The starting design was an antibody Fv set against the beta subunit of a geranylgeranyltransferase or farnesyltransferase from Rhodopirellula maiorica, possibly a single domain of it. Every structure and binding outcome here was predicted from modeled complexes, and none was measured.

Target: MDHTATIEFLSEMQSDEGGMTANTRIPFADLLSTCTGLITLVDLDATSVVNVGAMQKYARMMQRSPGGFVGLSLDDTTDVEYTFYGIASLALCESVIQG

Starting design: VH: EVQLQESGPSLVKPSQTLSLTCSVTGDTSKYVAWSWIRKFPGNKLEYMGYIFNTGVSDYHPSLKSRISITRDTSKNQYYLQLNSVTTEDTATYYCASDDLDVWGAGTTVTVSS VL: DIVLTQSPATLSVTPGDSVSLSCRASQSINKNLHWYQQKSHESPRLLIKYASTLVSGIPSRFSGSGSGTDFTLSINSVETEDFGMYFCQQDYSALYTFGGGTKLEIK

Computed backbone of the complex, before any changes:
């Protein structure tokens, strides 16, 4: 199966924040898109098309002091679902960086 | 455009805590984090760590047990504390933007009895 | 830690010479490698970002190449203002590291 178009689409989703956006029209990254996009690139053996270090920083920036993660940089409410995406994103980034 | 300036003591005694301030002026709107770097007398650079505008920080493992980076958002100031210093901590200390594109002028700290 | 090894430690050249400085990473870092110049009594100055992108305002005699583990900074026809220290830096991980530096000095 040729995944070239899928990889190209995902390579365009990384924003200046370092995370991934849901599509080319949305200017803000979010943890759901970041986590699911990174999982897909890992499965396709194509993580080289994104800046994983920037993604790692993005996911850390979403963490809040008592624990938990927010889904968007302007959001200040943590929840369980975004906490999962934050932890998963960090684990995936660390796995890619460690090789 | 943004400018950074380090300040603090130039001489610290061994076993004391080194405390430095990074003052940031200008348009900070495109920056989300700030870094501390030091240069040793042999021209070796060491990245020490960073702090996000949210207050979340992280440090290089070699320093983790004795470093703290904090901030005061109302003053646009970022602080470095390095505990239990030795003569090996003698260096020029820099703060910089997260992308390491904009650097302060640096402040030289000597650790000596 | 991702270790960056720069070679040579010192390069002695005459103005007008062309030189290449090497930076080797302990693991693949894709193109997450940046080059800095530091002259005496100055702060580091970013020259090249992402292995090969020349920073605005940097003379075109500077260029960078490489990907993965092996990276090169090239200076075509060294000028007297180019002497000083050169460092590579990686941001493949959020905790950056620097190479040990190459000193470019007049022969």
């Amino acid at each position: 199966m040729d995944h070239t178009a899928t990889i190209e689409f995902l390579s365009e989703m990384q924003s200046d924040e370092g995370g991934m956006t849901a599509n080319t029209r949305i200017p803000f990254a979010d943890l759901l898109s970041t986590c699911t996009g990174l999982i897909t690139l890992v499965d396709l053996d194509a993580t080289s098309v994104v800046n994983v270090g920037a993604m790692q920083k993005y996911a850390r920036m979403m963490q809040r002091s008592p624990g938990g993660f927010v889904g968007l940089s302007l959001d200040d409410t943590t929840d369980v679902e975004y906490t999962f995406y934050g932890i998963a994103s960090l684990a995936l980034c660390e796995s890619v960086i460690q090789g | 455009e943004v400018q950074l300036q380090e300040s603090g003591p130039s001489l610290v005694k061994p076993s004391q805590t080194l405390s430095l301030t990074c003052s940031v002026t200008g348009d900070t709107s495109k920056y989300v984090a700030w870094s501390w770097i030091r240069k040793f007398p042999g021209n070796k650079l060491e990245y020490m760590g960073y702090i996000f505008n949210t207050g979340v920080s992280d440090y290089h493992p070699s320093l983790k047990s004795r470093i703290s980076i904090t901030r005061d958002t109302s003053k646009n100031q970022y602080y470095l504390q390095l505990n239990s210093v030795t003569t090996e901590d003698t260096a020029t200390y820099y703060c910089a933007s997260d992308d390491l594109d904009v650097w302060g002028a640096g402040t030289t700290v000597t650790v000596s009895s | 830690d991702i270790v960056l090894t720069q070679s040579p430690a010192t390069l002695s050249v005459t103005p007008g010479d062309s030189v290449s400085l090497s930076c080797r990473a302990s693991q693949s870092i894709n193109k997450n490698l940046h080059w800095y110049q530091q002259k005496s009594h100055e702060s580091p100055r970013l020259l090249i970002k992402y292995a090969s992108t020349l920073v605005s305002g940097i003379p075109s005699r500077f260029s960078g190449s490489g990907s993965g583990t092996d990276f090169t900074l090239s200076i075509n026809s060294v000028e007297t203002e180019d002497f000083g220290m050169y460092f590579c830096q990686q941001d493949y991980s959020a905790l950056y590291t620097f190479g040990g530096g190459t000193k470019l000095e007049i022969k």

Binder residues are marked VH or VL and numbered sequentially along each chain; unmarked residues are the target's. The Fv sat across a helix bearing Lys57, Arg60 and Met61. VH Tyr50 and VH Phe52 lay against it, while VH Asp98 and VH Asp58 formed salt bridges with Lys57 and Arg60, respectively. The VL loops reached Asn51, Gly53, Gln56 and the patch at Val96 and Ile97. Each new design was made from the best so far, called the parent.

## Design 1: VH 32, VL 27 and 92

With VH p.Val32Trp, VL p.Gln27Val and VL p.Tyr92Leu in place, predicted binding was far worse than the parent's. No reliable pose emerged. The swaps put bulk against Met61 and removed side chains that had hydrogen-bonded to the backbone of Ile97 and Val96; any of these might have been responsible.

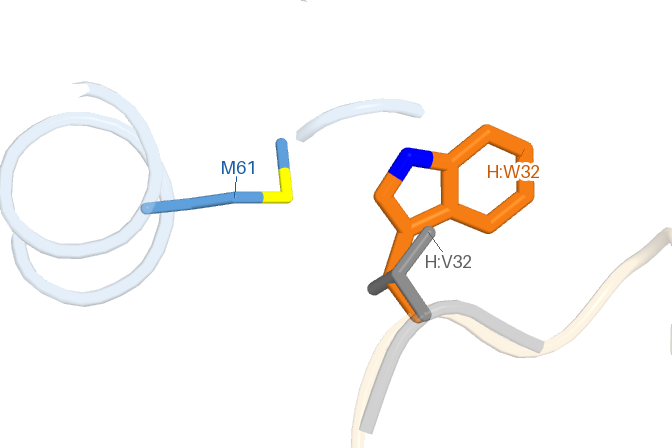
VH p.Val32Trp overlaid on the parent's pose beside Met61, with the old side chain gray, the new one orange and the target blue. Each close-up shows one of several predicted models, with close polar atoms joined by dashes; the text follows the consensus of the predictions, so the two can differ.

## Design 2: VL 91 and 92

VL p.Asp91Trp with VL p.Tyr92Met likely made a much poorer binder, again without a dependable pose. Tryptophan may have crowded Asn51 and Gly53, which the aspartate had only grazed, and methionine lacked the tyrosine's ring and hydroxyl.

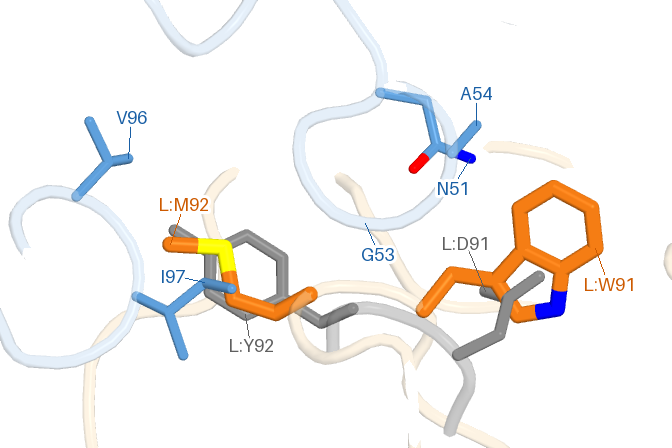
VL p.Asp91Trp and VL p.Tyr92Met near Asn51, Gly53, Val96 and Ile97.

## Design 3: VH 52 and 54

Modeling VH p.Phe52Leu with VH p.Thr54Asn suggested far better binding, and this design became the parent. Leucine kept the phenylalanine's packing against Lys57, Arg60 and Met61. Where threonine had scarcely reached the target, asparagine rested on Met61 and hydrogen-bonded to the backbone of Arg60, Met61 and Gln63. Carbonyls at a helix end often lack partners, so an amide donor plausibly suited this spot, although neither swap was made alone. Some contacts lapsed, including VH Val32 with Met61.

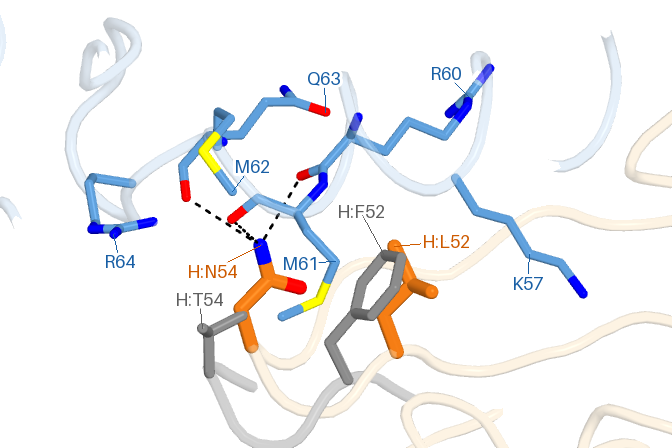
VH p.Phe52Leu and VH p.Thr54Asn beside Lys57, Arg60, Met61 and Gln63.

## Design 4: VH 54

The prediction for VH p.Asn54Asp was a large loss, with no credible pose. Aspartate has nearly the shape of asparagine but cannot donate side-chain hydrogen bonds, and its charge was probably unwelcome among backbone carbonyls.

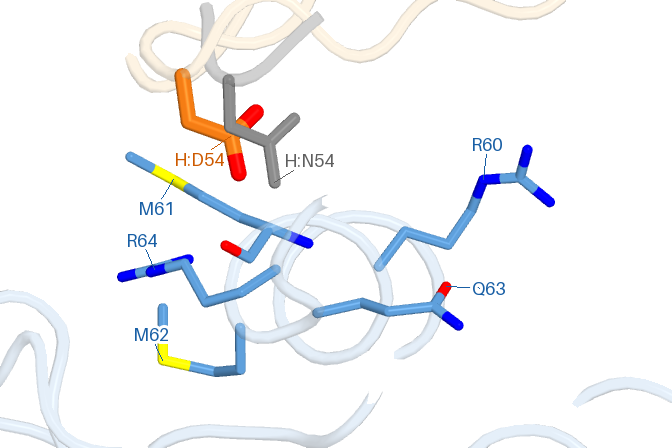
VH p.Asn54Asp near Arg60, Met61 and Gln63.

## Design 5: VL 32 and 94

VL p.Asn32His with VL p.Ala94Gln looked like a large loss for predicted binding, and the complex could not be placed reliably. VL Asn32 had hydrogen-bonded to Asn51, and VL Ala94 had sat close against Gln56 and Lys57. Either larger side chain may have fitted badly.

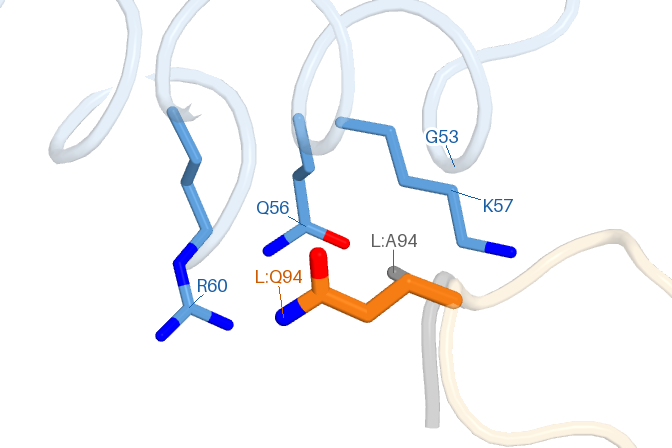
VL p.Ala94Gln near Gly53, Gln56, Lys57 and Arg60.

## Design 6: VL 91

With VL p.Asp91Ser in place, the target was predicted to be engaged better, and the swap was kept. The aspartate had made little contact, whereas the serine's backbone hydrogen-bonded to Asn51. VL Tyr92 gained contacts with Thr47 and Ser48, and VL Ile2 with Ile97, though VL Asn30 stopped packing against Ser48. Shedding a poorly paired charge may have let the loop settle.

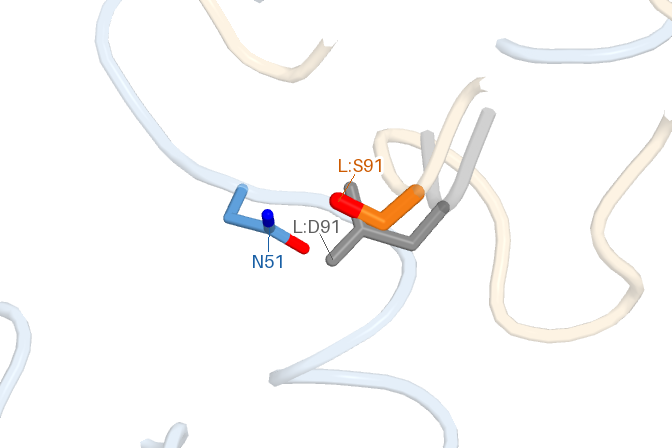
VL p.Asp91Ser beside Asn51.

## Design 7: VL 93 and 94

VL p.Ser93Leu with VL p.Ala94Pro likely gave a far poorer binder than the parent. Leucine touched Ile97, as serine had. Proline, which has no backbone NH, lost the alanine's hydrogen bond to Gln56 and its packing against Lys57. VH contacts with Met61 and Gln63 also slipped, suggesting a shift that new VL contacts did not repay.

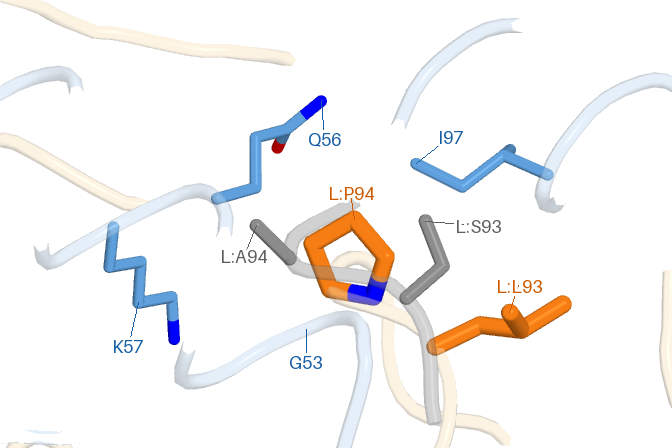
VL p.Ser93Leu and VL p.Ala94Pro near Gly53, Gln56, Lys57 and Ile97.

## Design 8: VL 92

Modeling VL p.Tyr92Gly suggested poorer binding. The tyrosine had packed against Ser48, Asn51, Val52 and Val96 and hydrogen-bonded to the backbone of Thr47. Glycine kept only a main-chain bond to Gly53, so the side chain's broad coverage probably mattered.

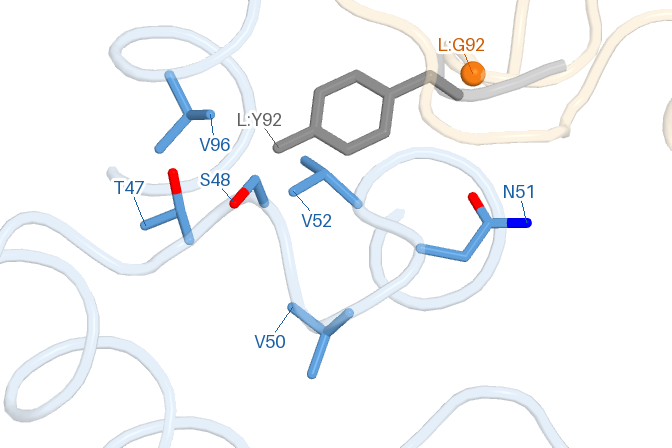
VL p.Tyr92Gly near Thr47, Ser48, Asn51, Val52 and Val96.

## Design 9: VH 50 and 53, VL 94

The prediction for VH p.Tyr50Met, VH p.Asn53Leu and VL p.Ala94Ser was a large loss. Methionine still lay against Lys57 but gave up the tyrosine's hydrogen bond to Arg60. Leucine added packing on Met61, and serine traded packing on Lys57 for hydrogen bonds to Gln56 and Arg60. With gains as well as losses, the contacts did not explain so large a drop.

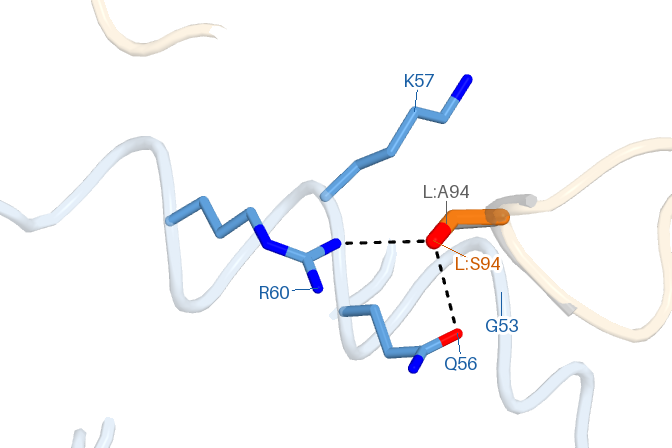
VL p.Ala94Ser beside Gly53, Gln56, Lys57 and Arg60.

## Design 10: VH 50

VH p.Tyr50Arg appeared to be a large loss for computed binding and yielded no trustworthy pose. Tyrosine had offered Lys57 a flat surface and Arg60 a hydrogen-bond partner. Arginine removed that arrangement and probably added repulsion from both positive charges.

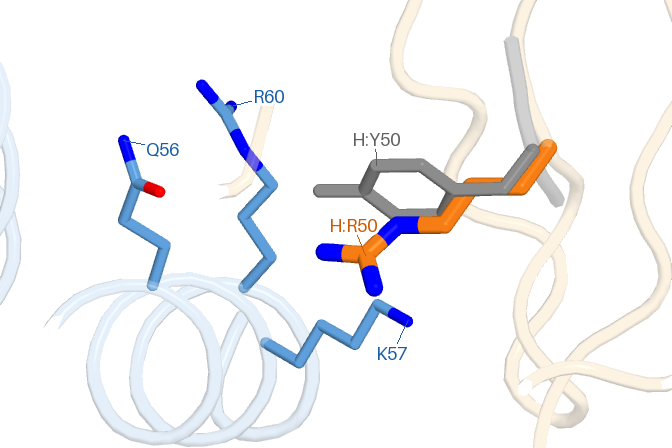
VH p.Tyr50Arg overlaid on the parent's pose near Gln56, Lys57 and Arg60.

## Design 11: VH 56, VL 32 and 93

With VH p.Val56Asn, VL p.Asn32Leu and VL p.Ser93Gly in place, predicted binding improved, and all three were carried forward. Asparagine replaced the valine's packing with backbone hydrogen bonds to Arg60 and Gln63, placing another amide at the helix end. Leucine packed against Asn51 instead of hydrogen-bonding to it. Glycine largely let go of Ile97, which VL Tyr92 now touched, and the bond from VL Ser91 to Asn51 disappeared. No single swap could be credited.

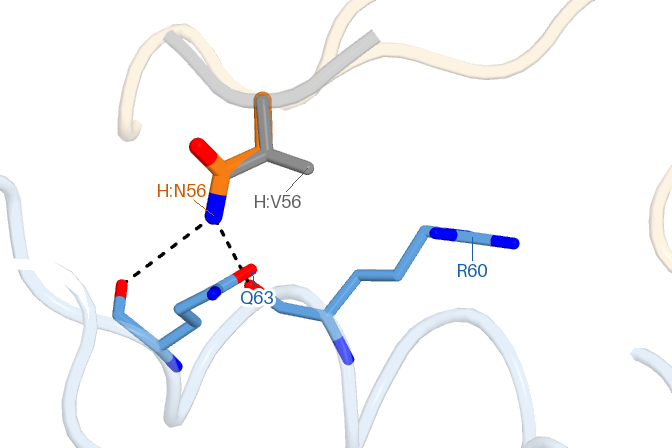
VH p.Val56Asn beside Arg60 and Gln63.

## Design 12: VH 52 and 56, VL 32

VH p.Leu52Phe, VH p.Asn56Ala and VL p.Leu32Asn likely made a much poorer binder, with no convincing pose. They restored two starting residues and removed the amide that had bonded to Arg60 and Gln63, leaving the cause ambiguous.

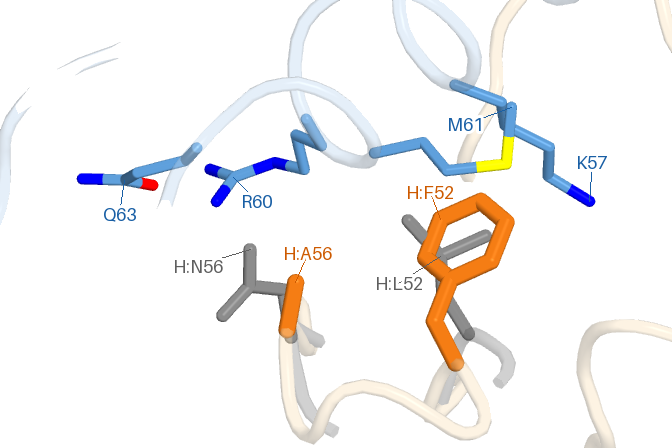
VH p.Leu52Phe and VH p.Asn56Ala near Lys57, Arg60, Met61 and Gln63.

## Design 13: VH 52

Modeling VH p.Leu52Phe alone suggested far poorer binding, and again no pose was reliable. Phenylalanine had fitted against Lys57, Arg60 and Met61 in the starting design. Perhaps its ring no longer had room once the neighboring asparagines engaged the target's backbone.

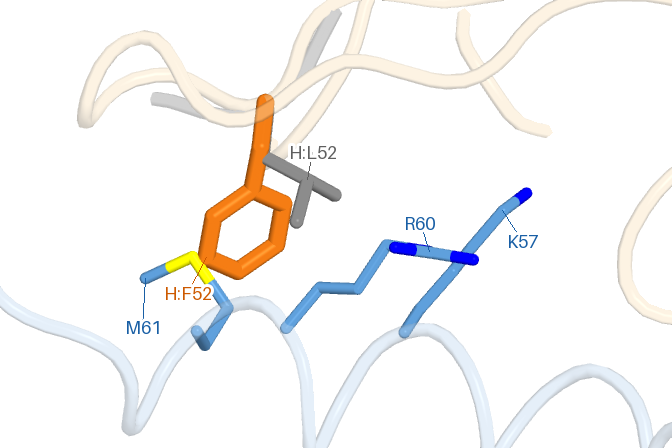
VH p.Leu52Phe overlaid on the parent's pose beside Lys57, Arg60 and Met61.

## Design 14: VL 27 and 32

The prediction for VL p.Gln27Trp with VL p.Leu32Asp was a loss. Tryptophan exchanged a hydrogen bond to the Val96 backbone for packing on the terminal Gly99. Aspartate and VL Ser91 both bonded to Asn51, but VL Tyr92 lost touch with Val96 and Ile97. The polar gains apparently did not cover the weakened hold on that hydrophobic patch.

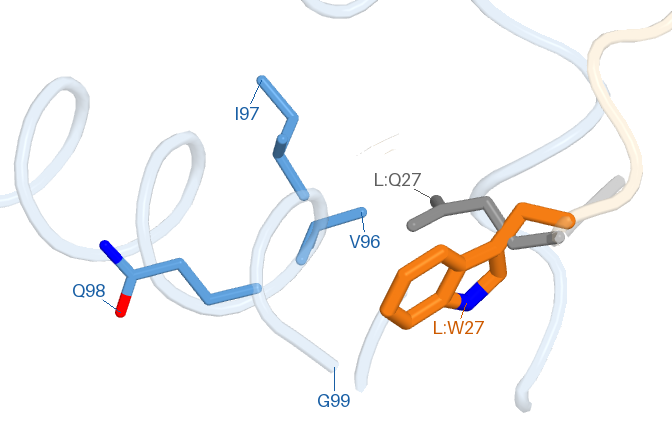
VL p.Gln27Trp near Val96, Ile97, Gln98 and Gly99.

## Design 15: VH 58

VH p.Asp58Gln read as a loss for predicted binding. Glutamine still touched and hydrogen-bonded to Arg60, but the salt bridge was gone, as was the bond from VH Tyr50. The negative charge had probably helped position Arg60 for both partners.

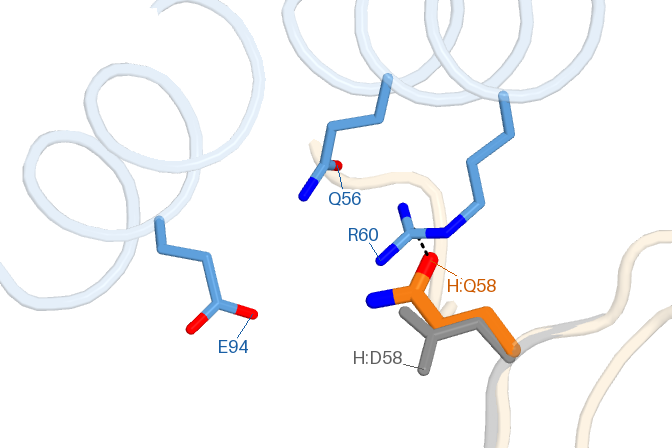
VH p.Asp58Gln near Gln56, Arg60 and Glu94.

## Design 16: VH 52 and 54, VL 27

With VH p.Leu52Met, VH p.Asn54Tyr and VL p.Gln27His in place, predicted binding was far worse and the pose uncertain. Tyrosine was unlikely to reproduce the asparagine's compact bonding at the helix end, though the other swaps also altered contacting residues.

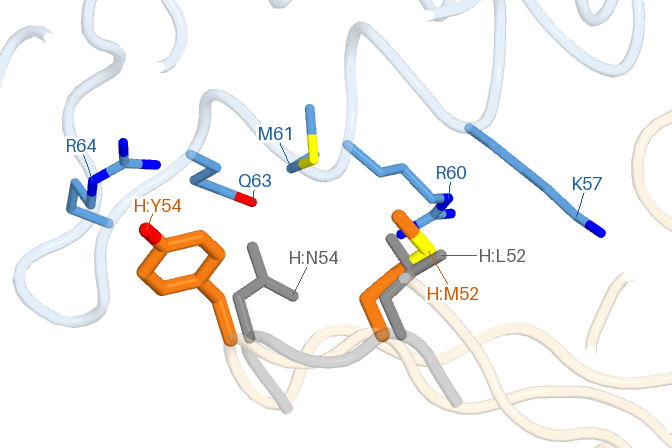
VH p.Leu52Met and VH p.Asn54Tyr near Lys57, Arg60, Met61 and Gln63.

## Design 17: VH 50 and 54

VH p.Tyr50Glu with VH p.Asn54Trp likely produced a far poorer binder, without a dependable pose. Glutamate matched Lys57 and Arg60 in charge but lacked the ring, while tryptophan put bulk where the amide had bonded. Their effects could not be separated.

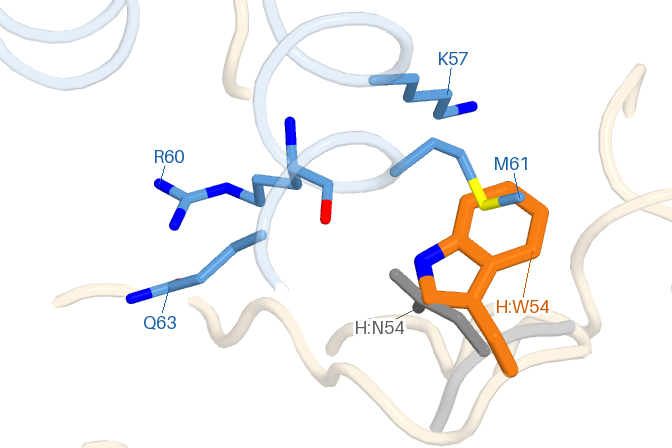
VH p.Asn54Trp overlaid on the parent's pose near Lys57, Arg60, Met61 and Gln63.

## What the target favored

Design 11 was the best overall, predicted to bind far better than the start and with a confidently modeled interface. It carried VH p.Phe52Leu, VH p.Thr54Asn, VH p.Val56Asn, VL p.Asn32Leu, VL p.Asp91Ser and VL p.Ser93Gly.

Final design: VH: EVQLQESGPSLVKPSQTLSLTCSVTGDTSKYVAWSWIRKFPGNKLEYMGYILNNGNSDYHPSLKSRISITRDTSKNQYYLQLNSVTTEDTATYYCASDDLDVWGAGTTVTVSS VL: DIVLTQSPATLSVTPGDSVSLSCRASQSINKLLHWYQQKSHESPRLLIKYASTLVSGIPSRFSGSGSGTDFTLSINSVETEDFGMYFCQQSYGALYTFGGGTKLEIK

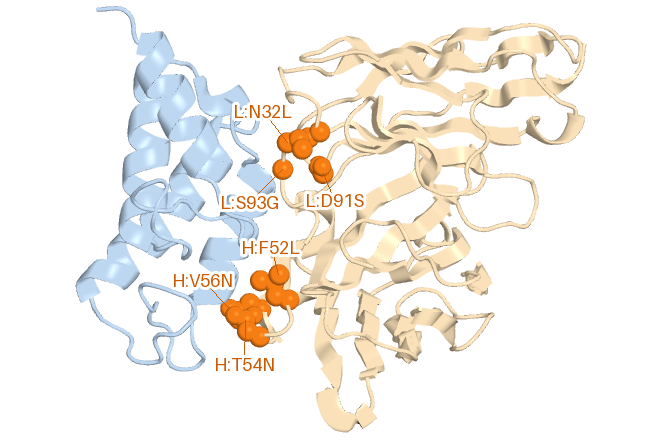
The final complex, with the target pale blue, the binder pale orange and side chains that differ from the start as orange spheres.

At the helix end around Arg60, Met61 and Gln63, the predictions favored small neutral amides, most clearly VH Asn54 and, with less direct evidence, VH Asn56. Against Lys57 and Arg60 they favored VH Tyr50 and a compact VH Leu52, with VH Asp58 supplying a negative charge. The VH Asp98 salt bridge to Lys57 persisted but was never varied. On the VL side they favored a small uncharged residue at 91 and tyrosine at 92, spanning Ser48, Val52, Val96 and Ile97. VL Ala94 and VL Gln27 also outlasted their replacements, though these were only tried in combination.

The predictions argued against a positive charge facing Lys57 and Arg60, an acid or a large ring at VH 54, phenylalanine at VH 52 beside the two asparagines, neutralizing VH Asp58, and stripping away the side chain of VL Tyr92.